The binder covers a largely helical surface of an MGMT family protein from Arthrobacter, where nonpolar side chains lie among acidic and basic ones, with a loop alongside. The binder is a nanobody (VHH). Its structures and binding effects here are all computed, so experiments might tell a different story.

Target sequence: MRQAVVEAVLDLAAIVPPGRVLSYGDVAELLEVGGPRLVGRIMSLHGDAAPWWRIIRADGSLPDELMARAVVHYRREGTPLAAPATGPAKVRMAQARWMPQDKEFTAIERLRHKVSEATDGMGA

Starting nanobody: QVQLQESGGGLVQAGGSLKLSCTASGLTLKDYTVGWFRQIARKKREFVASINSILDYKNYLDSVKGRFIISRDDAKNTLYLQMNSLKPEDTAVYYCAAADLFSFYPGEERFAYWGQGTQVTVSS

In silico complex, binder last:
Amino acid sequence: MRQAVVEAVLDLAAIVPPGRVLSYGDVAELLEVGGPRLVGRIMSLHGDAAPWWRIIRADGSLPDELMARAVVHYRREGTPLAAPATGPAKVRMAQARWMPQDKEFTAIERLRHKVSEATDGMGA
Amino acid sequence: QVQLQESGGGLVQAGGSLKLSCTASGLTLKDYTVGWFRQIARKKREFVASINSILDYKNYLDSVKGRFIISRDDAKNTLYLQMNSLKPEDTAVYYCAAADLFSFYPGEERFAYWGQGTQVTVSS
């Protein structure tokens, strides 16, 4: 059941296209799980199994050490970045935020359903 | 009875190419996430590439991106791995494997069906 949430978060991260991102809150909303803090914890503990640089904070940031590693991926994938004169780069969320299409929503709904089946067995 | 059978391995010089095949019986590859893992002697299996019919989704190990191409022929129920620009570090036993259709991130633990493996040896 907790494993089902971890798997679903990582599966959703895996299908975010190159050059696109979701926030932790976007993932929580799409899968109807906990909240952005839970998603962030899952990515911190298990994110290496997936394209972790595509799941980020709502302001377009990651912790500095992760952002330095992520920028390599963003440049390769063409992810829109803002590079302020001071401070670390940030993803331009207005341009980079992934908007799933019908077929992609169907896949996401399947992931959400698998989580819902696991949590419904536990009650409220 | 489910069987996955790899072929196409062999000895090749660095910079060369090989194409691996995996023919399935007892399951329809289109209905699964299917992929390739490799094992260097005395090490854990390493994910190489996967494909599924949902979203035409393909996933690659970073070190093989641009060099390896996964594909599937549904009429022949056969999975392929085209390996180009081969390097000595690609030397391994390559395994075909199948997992649930909605397993998008490439955890080895998610794959229930495995072939026997085919040896690829890349000489300097």

Residues are numbered sequentially along each chain, not by an antibody scheme. Initially, the binder's CDR2 rests L55 and Y57 against target I15 and its surroundings, while CDR3 presents F102, F104 and Y105. Binder R110 forms salt bridges with target E7 and D11; the target has its own R110. Each trial is compared with the parent sequence, the best design so far.

## Trial 1

What does Y57->L/P106->V do to the starting nanobody?

Prediction: The pair is expected to help, and the variant becomes the parent sequence. Binder Y57 lies against target A14 and I15 and hydrogen-bonds to the A14 backbone, whereas leucine only grazes them. Binder position 106 loses a faint contact with target A49. These losses do not explain the gain.

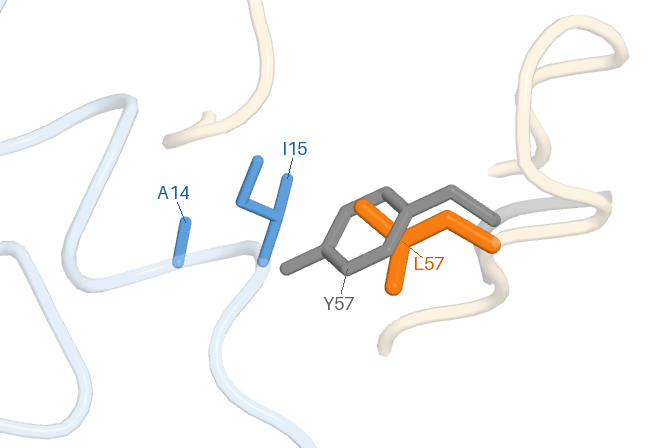
Y57->L beside target A14 and I15, with the old side chain gray, the new one orange and target residues blue. Each close-up shows one of several predicted models, with close polar atoms joined by dashes; the text counts only contacts that most of the models share.

## Trial 2

How does L57->Y/K58->A/V106->L/E109->P fare?

Prediction: This variant is expected to be a much weaker binder. It cannot be placed reliably on the target. Of the replaced residues, only binder L57 keeps even light contact, with target A14 and I15. Proline might distort CDR3, but its effect is not isolated.

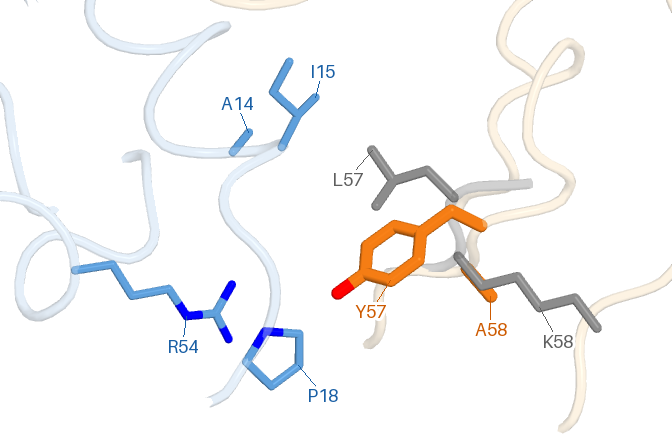
L57->Y/K58->A overlaid on the parent complex, near target A14, I15, P18 and R54.

## Trial 3

What follows from L57->I/F104->K?

Prediction: Binding is predicted to diminish sharply. In the parent sequence, binder F104 nestles against target D11, I15, A107 and L111, and its backbone hydrogen-bonds to D11. The variant has no dependable bound structure, plausibly because lysine brings charge into a mostly nonpolar patch.

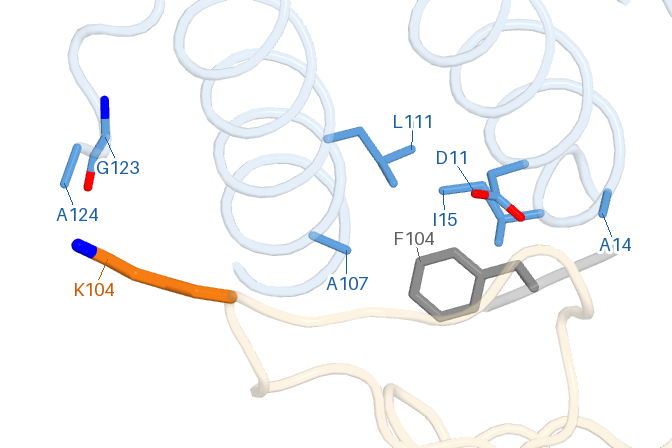
F104->K superimposed on the parent complex, with target D11, I15, A107 and L111.

## Trial 4

Does S103->G/F104->V in CDR3 help or hurt?

Prediction: It is expected to hurt badly. Binder S103 only brushes target D11, while F104 reaches both target I15 and L111; the variant's contacts are uncertain. Valine is nonpolar but may be too short for that span, and glycine may loosen the loop.

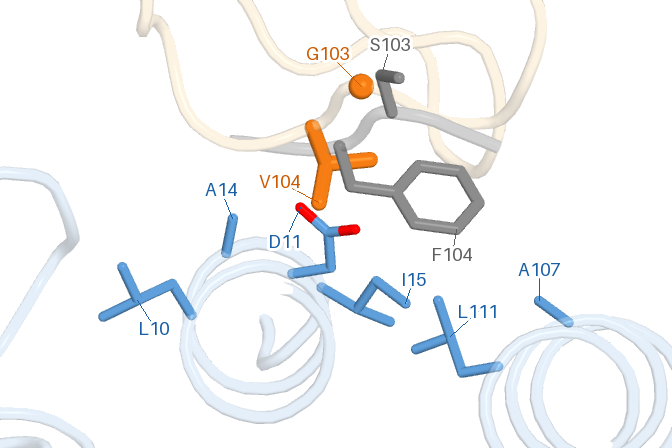
S103->G/F104->V amid target D11, I15, A107 and L111.

## Trial 5

What is the effect of I54->L/K58->I/F102->M/E108->P?

Prediction: The set is computed to be favorable and is carried forward. Binder F102 leans on target R110 alone in the parent sequence, while flexible methionine also reaches A107 and L111. Binder position 54 stays peripheral, and 58 and 108 make no lasting contact. Broader nonpolar coverage may contribute, though no single mutation can be credited.

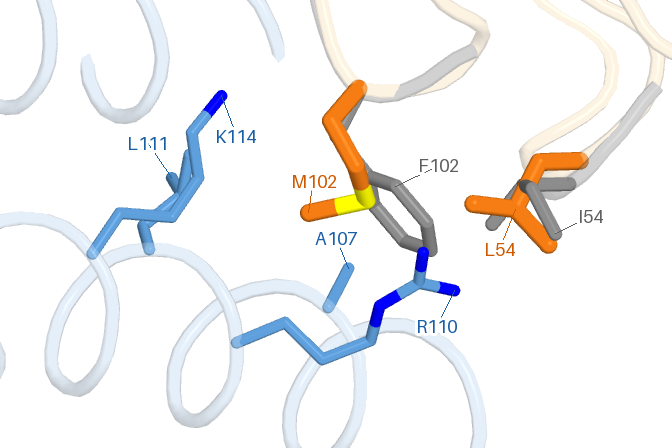
I54->L/F102->M with target A107, R110, L111 and K114.

## Trial 6

How does binding respond to L55->I/M102->L/F104->G/Y105->V?

Prediction: These mutations are predicted to diminish binding greatly. All replace contact residues, including binder L55 beside target I15 and binder Y105 beside target L10 and A49. No trustworthy complex emerges. Stripping the neighboring aromatic rings from CDR3 probably removes much of the surface that fits the target.

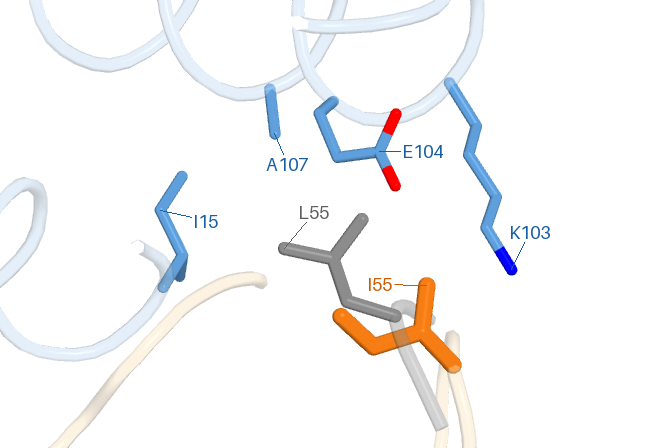
L55->I overlaid on the parent complex, beside target I15, K103, E104 and A107.

## Trial 7

What happens with L55->T/S103->M?

Prediction: The pair is computed to be strongly unfavorable. Binder L55 fits against target I15, K103, E104 and A107, but the smaller, polar threonine merely skims I15 and A107. Binder position 103 grazes target D11 either way, so lost packing in CDR2 seems the likelier cause.

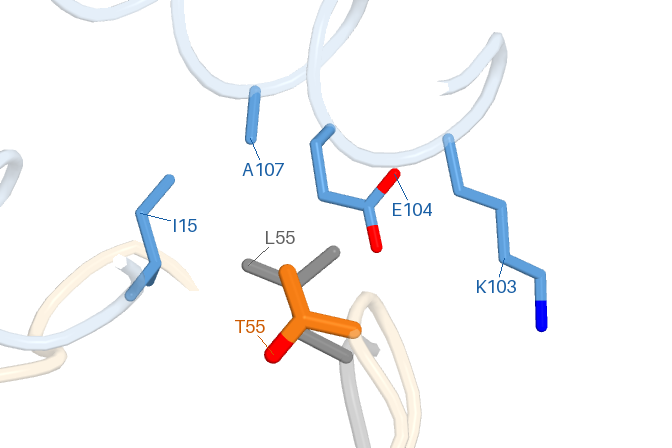
L55->T among target I15, K103, E104 and A107.

## Trial 8

How does L101->I/M102->F/S103->V/G107->T compare with the parent sequence?

Prediction: It is predicted to boost binding, and all four mutations are kept. Binder F102 retains target A107 and R110 but gives up L111. Binder V103 brushes target D11 as serine does, and binder positions 101 and 107 still lack steady contact. Elsewhere, binder Y105 trades target E7 for A50, while binder R110 settles against E7 and regains that salt bridge. The benefit may come indirectly, from a reshaped CDR3.

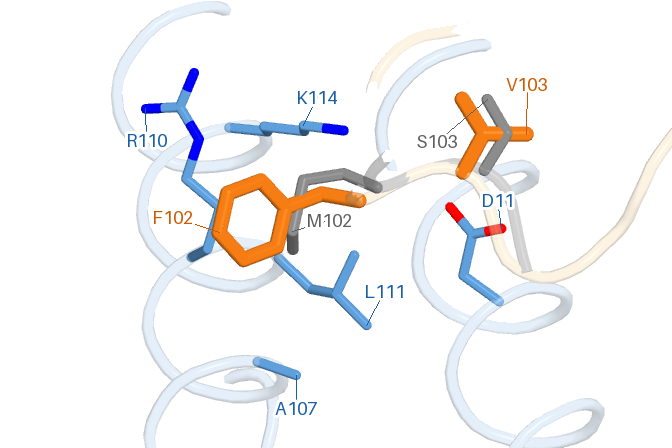
M102->F/S103->V near target D11, A107, R110, L111 and K114.

## Trial 9

Where does L54->I/D56->S/F102->G/F104->L lead?

Prediction: A far weaker binder is expected. Serine removes the salt bridge from binder D56 to target K103, and glycine removes the ring lying on target A107 and R110. Binder L104 keeps the backbone bond to target D11 but no longer reaches A107, while binder position 54 remains marginal. The losses probably add up.

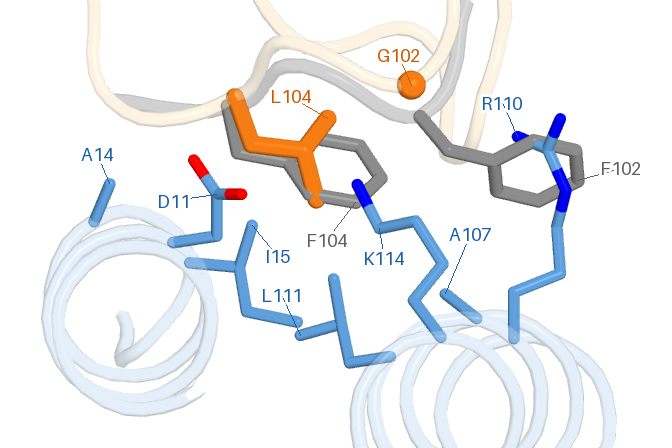
F102->G/F104->L with target D11, I15, A107, R110 and L111.

## Trial 10

What does F104->M/R110->Y do?

Prediction: It is expected to hurt severely. Tyrosine cannot reproduce the salt bridges from binder R110 to target E7 and D11, and methionine lacks the flat ring that meets target I15 and L111. Either could matter, but the variant's placement is too uncertain to tell.

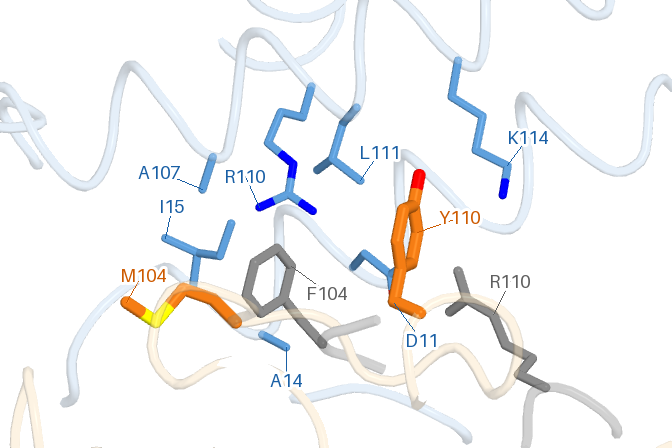
Binder F104->M/R110->Y near target D11, I15, L111 and K114.

## Trial 11

Is L54->Q/L55->W/F102->Y/F104->Y favorable or unfavorable?

Prediction: The combination is computed to be highly unfavorable. The new aromatic residues keep their predecessors' partners, binder Q54 gains a backbone hydrogen bond with target K103, and binder L57 loses the hold it now has on target I15. These contacts hardly explain so large a drop; extra bulk or poorly accommodated hydroxyls might.

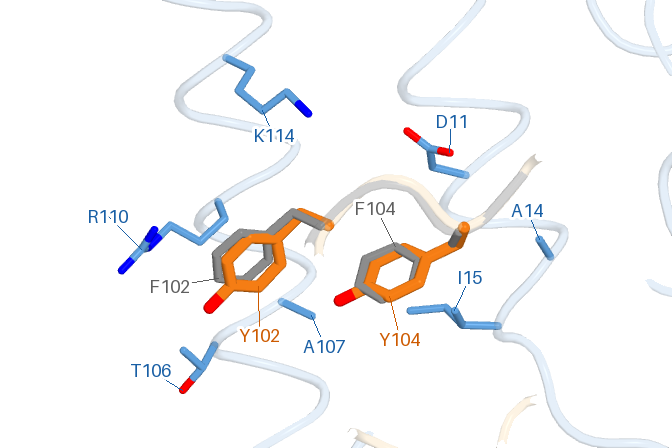
F102->Y/F104->Y beside target D11, I15, A107 and R110.

## Trial 12

What comes of Y105->V/R110->W?

Prediction: Binding is predicted to diminish steeply. Binder V105 keeps target L10, D11 and A49 but loses A50. Binder W110 rests on target E7 and L10, without arginine's salt bridges to E7 and D11, and binder F104 slips from target L111. A new salt bridge between binder D62 and target R76 apparently cannot compensate.

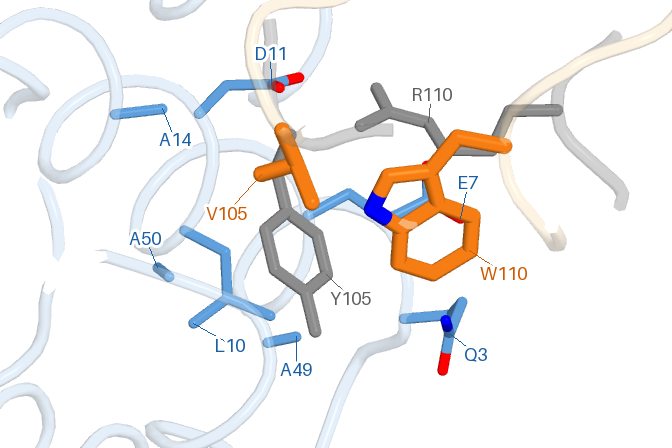
Binder Y105->V/R110->W with target E7, L10, D11, A49 and A50.

## Trial 13

How does L54->I/L57->Y/I101->L/T107->G turn out?

Prediction: These returns to starting residues are expected to hurt greatly. Binder Y57 hydrogen-bonds to the target A14 backbone in place of leucine's packing against I15. The other mutated positions still make little or no contact. Binder Y105 loses target A50, while binder F102 gains a backbone hydrogen bond with target K114. Nonpolar fit may outweigh added hydrogen bonds here.

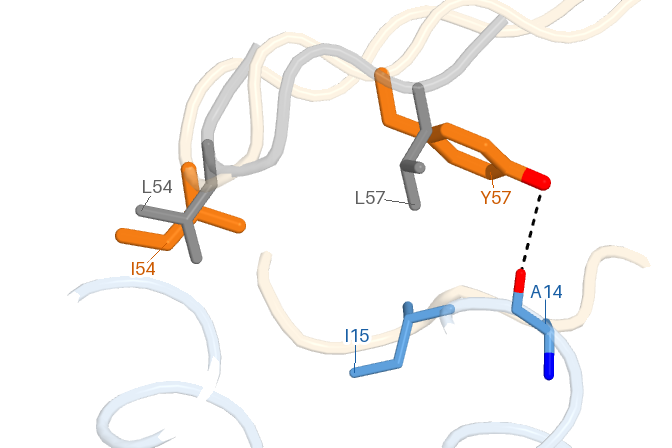
L54->I/L57->Y near target A14 and I15.

## Trial 14

What about L54->I/D56->E/L57->Y/F102->Y?

Prediction: The variant is expected to be a weaker binder. Binder E56 keeps the negative charge but loses the salt bridge to target K103, suggesting that side-chain length matters. Binder Y57 both bonds to target A14 and lies against I15, and binder positions 54 and 102 keep their contacts.

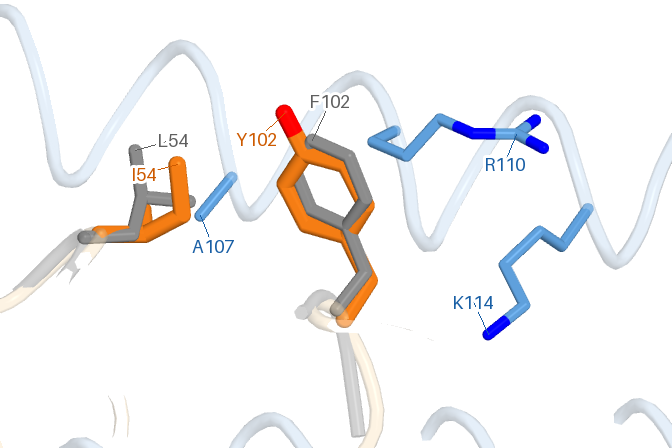
L54->I/F102->Y with target A107, R110 and K114.

## Trial 15

Which way does L55->P/F104->I move binding?

Prediction: It is predicted to diminish binding substantially. Binder L55 and F104 both cover target I15 and A107 in the parent sequence, and the variant finds no convincing bound arrangement. Proline may strain CDR2, while branched isoleucine may fill the ring's space poorly.

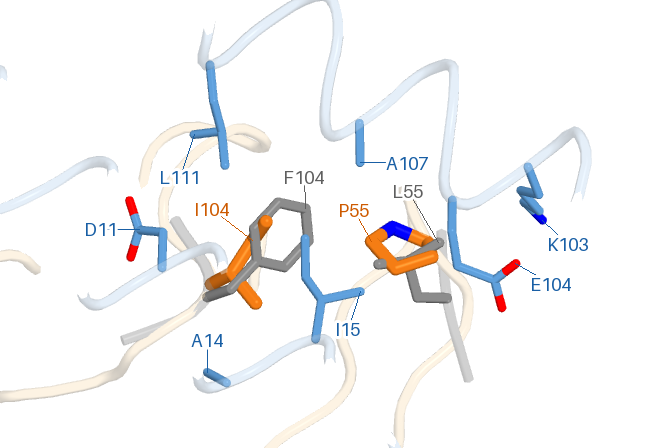
L55->P/F104->I among target D11, I15, K103, A107 and L111.

## Trial 16

What results from L55->Y/D56->L in CDR2?

Prediction: The outcome is computed to be very unfavorable. Binder Y55 retains leucine's partners and adds a hydrogen bond to the target K103 backbone. However, binder L56 cannot form the salt bridge to that lysine, and binder L57 loses its packing against target I15. Those losses may outweigh the new bond.

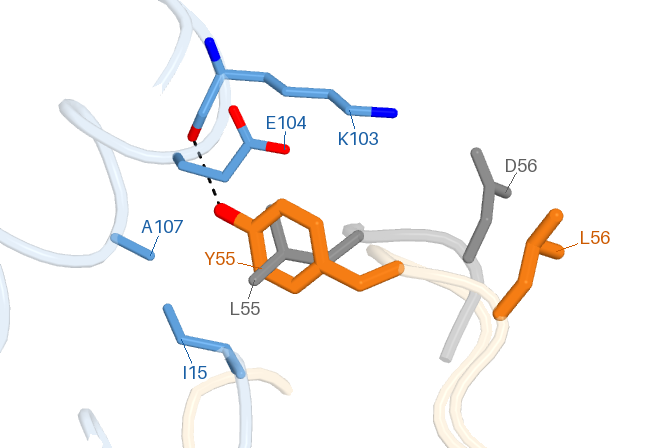
L55->Y/D56->L beside target I15, K103, E104 and A107.

## Trial 17

How does F102->K/Y105->W perform?

Prediction: This is expected to be a much weaker binder. Binder K102 loses target A107 and stays against target R110, where the positive charges may repel. Binder W105 preserves tyrosine's contacts, although a cost from its larger ring cannot be excluded.

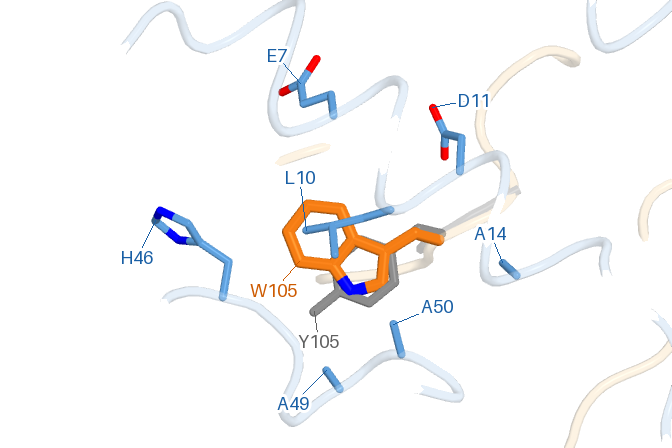
Y105->W with target L10, D11, H46, A49 and A50.

## Trial 18

What is the outcome of L55->Y/D56->R/F102->W/F104->L?

Prediction: The set is expected to hurt markedly. No reliable complex is available to show new contacts. Arginine replaces the binder's acidic partner for target K103 with a like charge, and the other mutations resize side chains around target A107; both changes could disturb the fit.

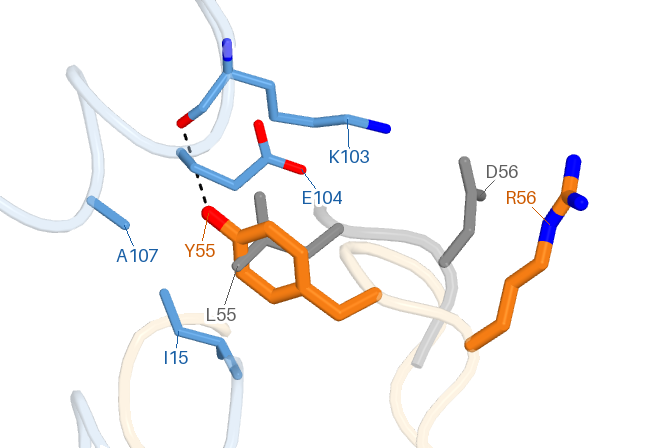
L55->Y/D56->R superimposed on the parent complex, near target I15, K103, E104 and A107.

## What the target wants

The best design comes from trial 8 and is expected to be a far stronger binder than the start. It carries I54->L/Y57->L/K58->I/L101->I/S103->V/P106->V/G107->T/E108->P, with binder F102 restored.

Final sequence: QVQLQESGGGLVQAGGSLKLSCTASGLTLKDYTVGWFRQIARKKREFVASINSLLDLINYLDSVKGRFIISRDDAKNTLYLQMNSLKPEDTAVYYCAAADIFVFYVTPERFAYWGQGTQVTVSS

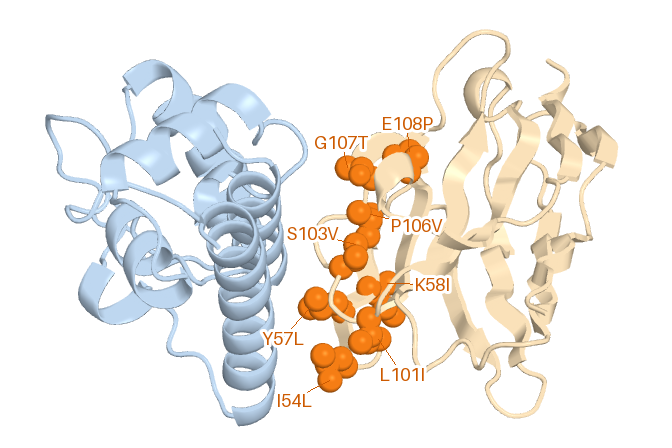
The whole final complex, with the target pale blue, the binder pale orange and side chains that differ from the start as orange spheres.

The predictions favor a nonpolar center, with binder L55 and F104 covering target I15 and A107, and binder L57 beside I15. Binder position 102 suits phenylalanine or methionine against target A107 and R110. Binder Y105 covers target L10, A49 and A50, and the backbones of binder F104 and Y105 hydrogen-bond to target D11. Around this center, the predictions favor complementary charges: binder D56 for target K103, and binder R110 for target E7 and D11.

They disfavor losing those salt bridges, putting glycine or lysine at binder position 102, and replacing binder L55 or F104 with either smaller or larger residues. Every such variant carries other mutations too, so individual costs remain inferences. The mutations retained through the predicted gains lie at the rim or away from the target, leaving the central side chains in place.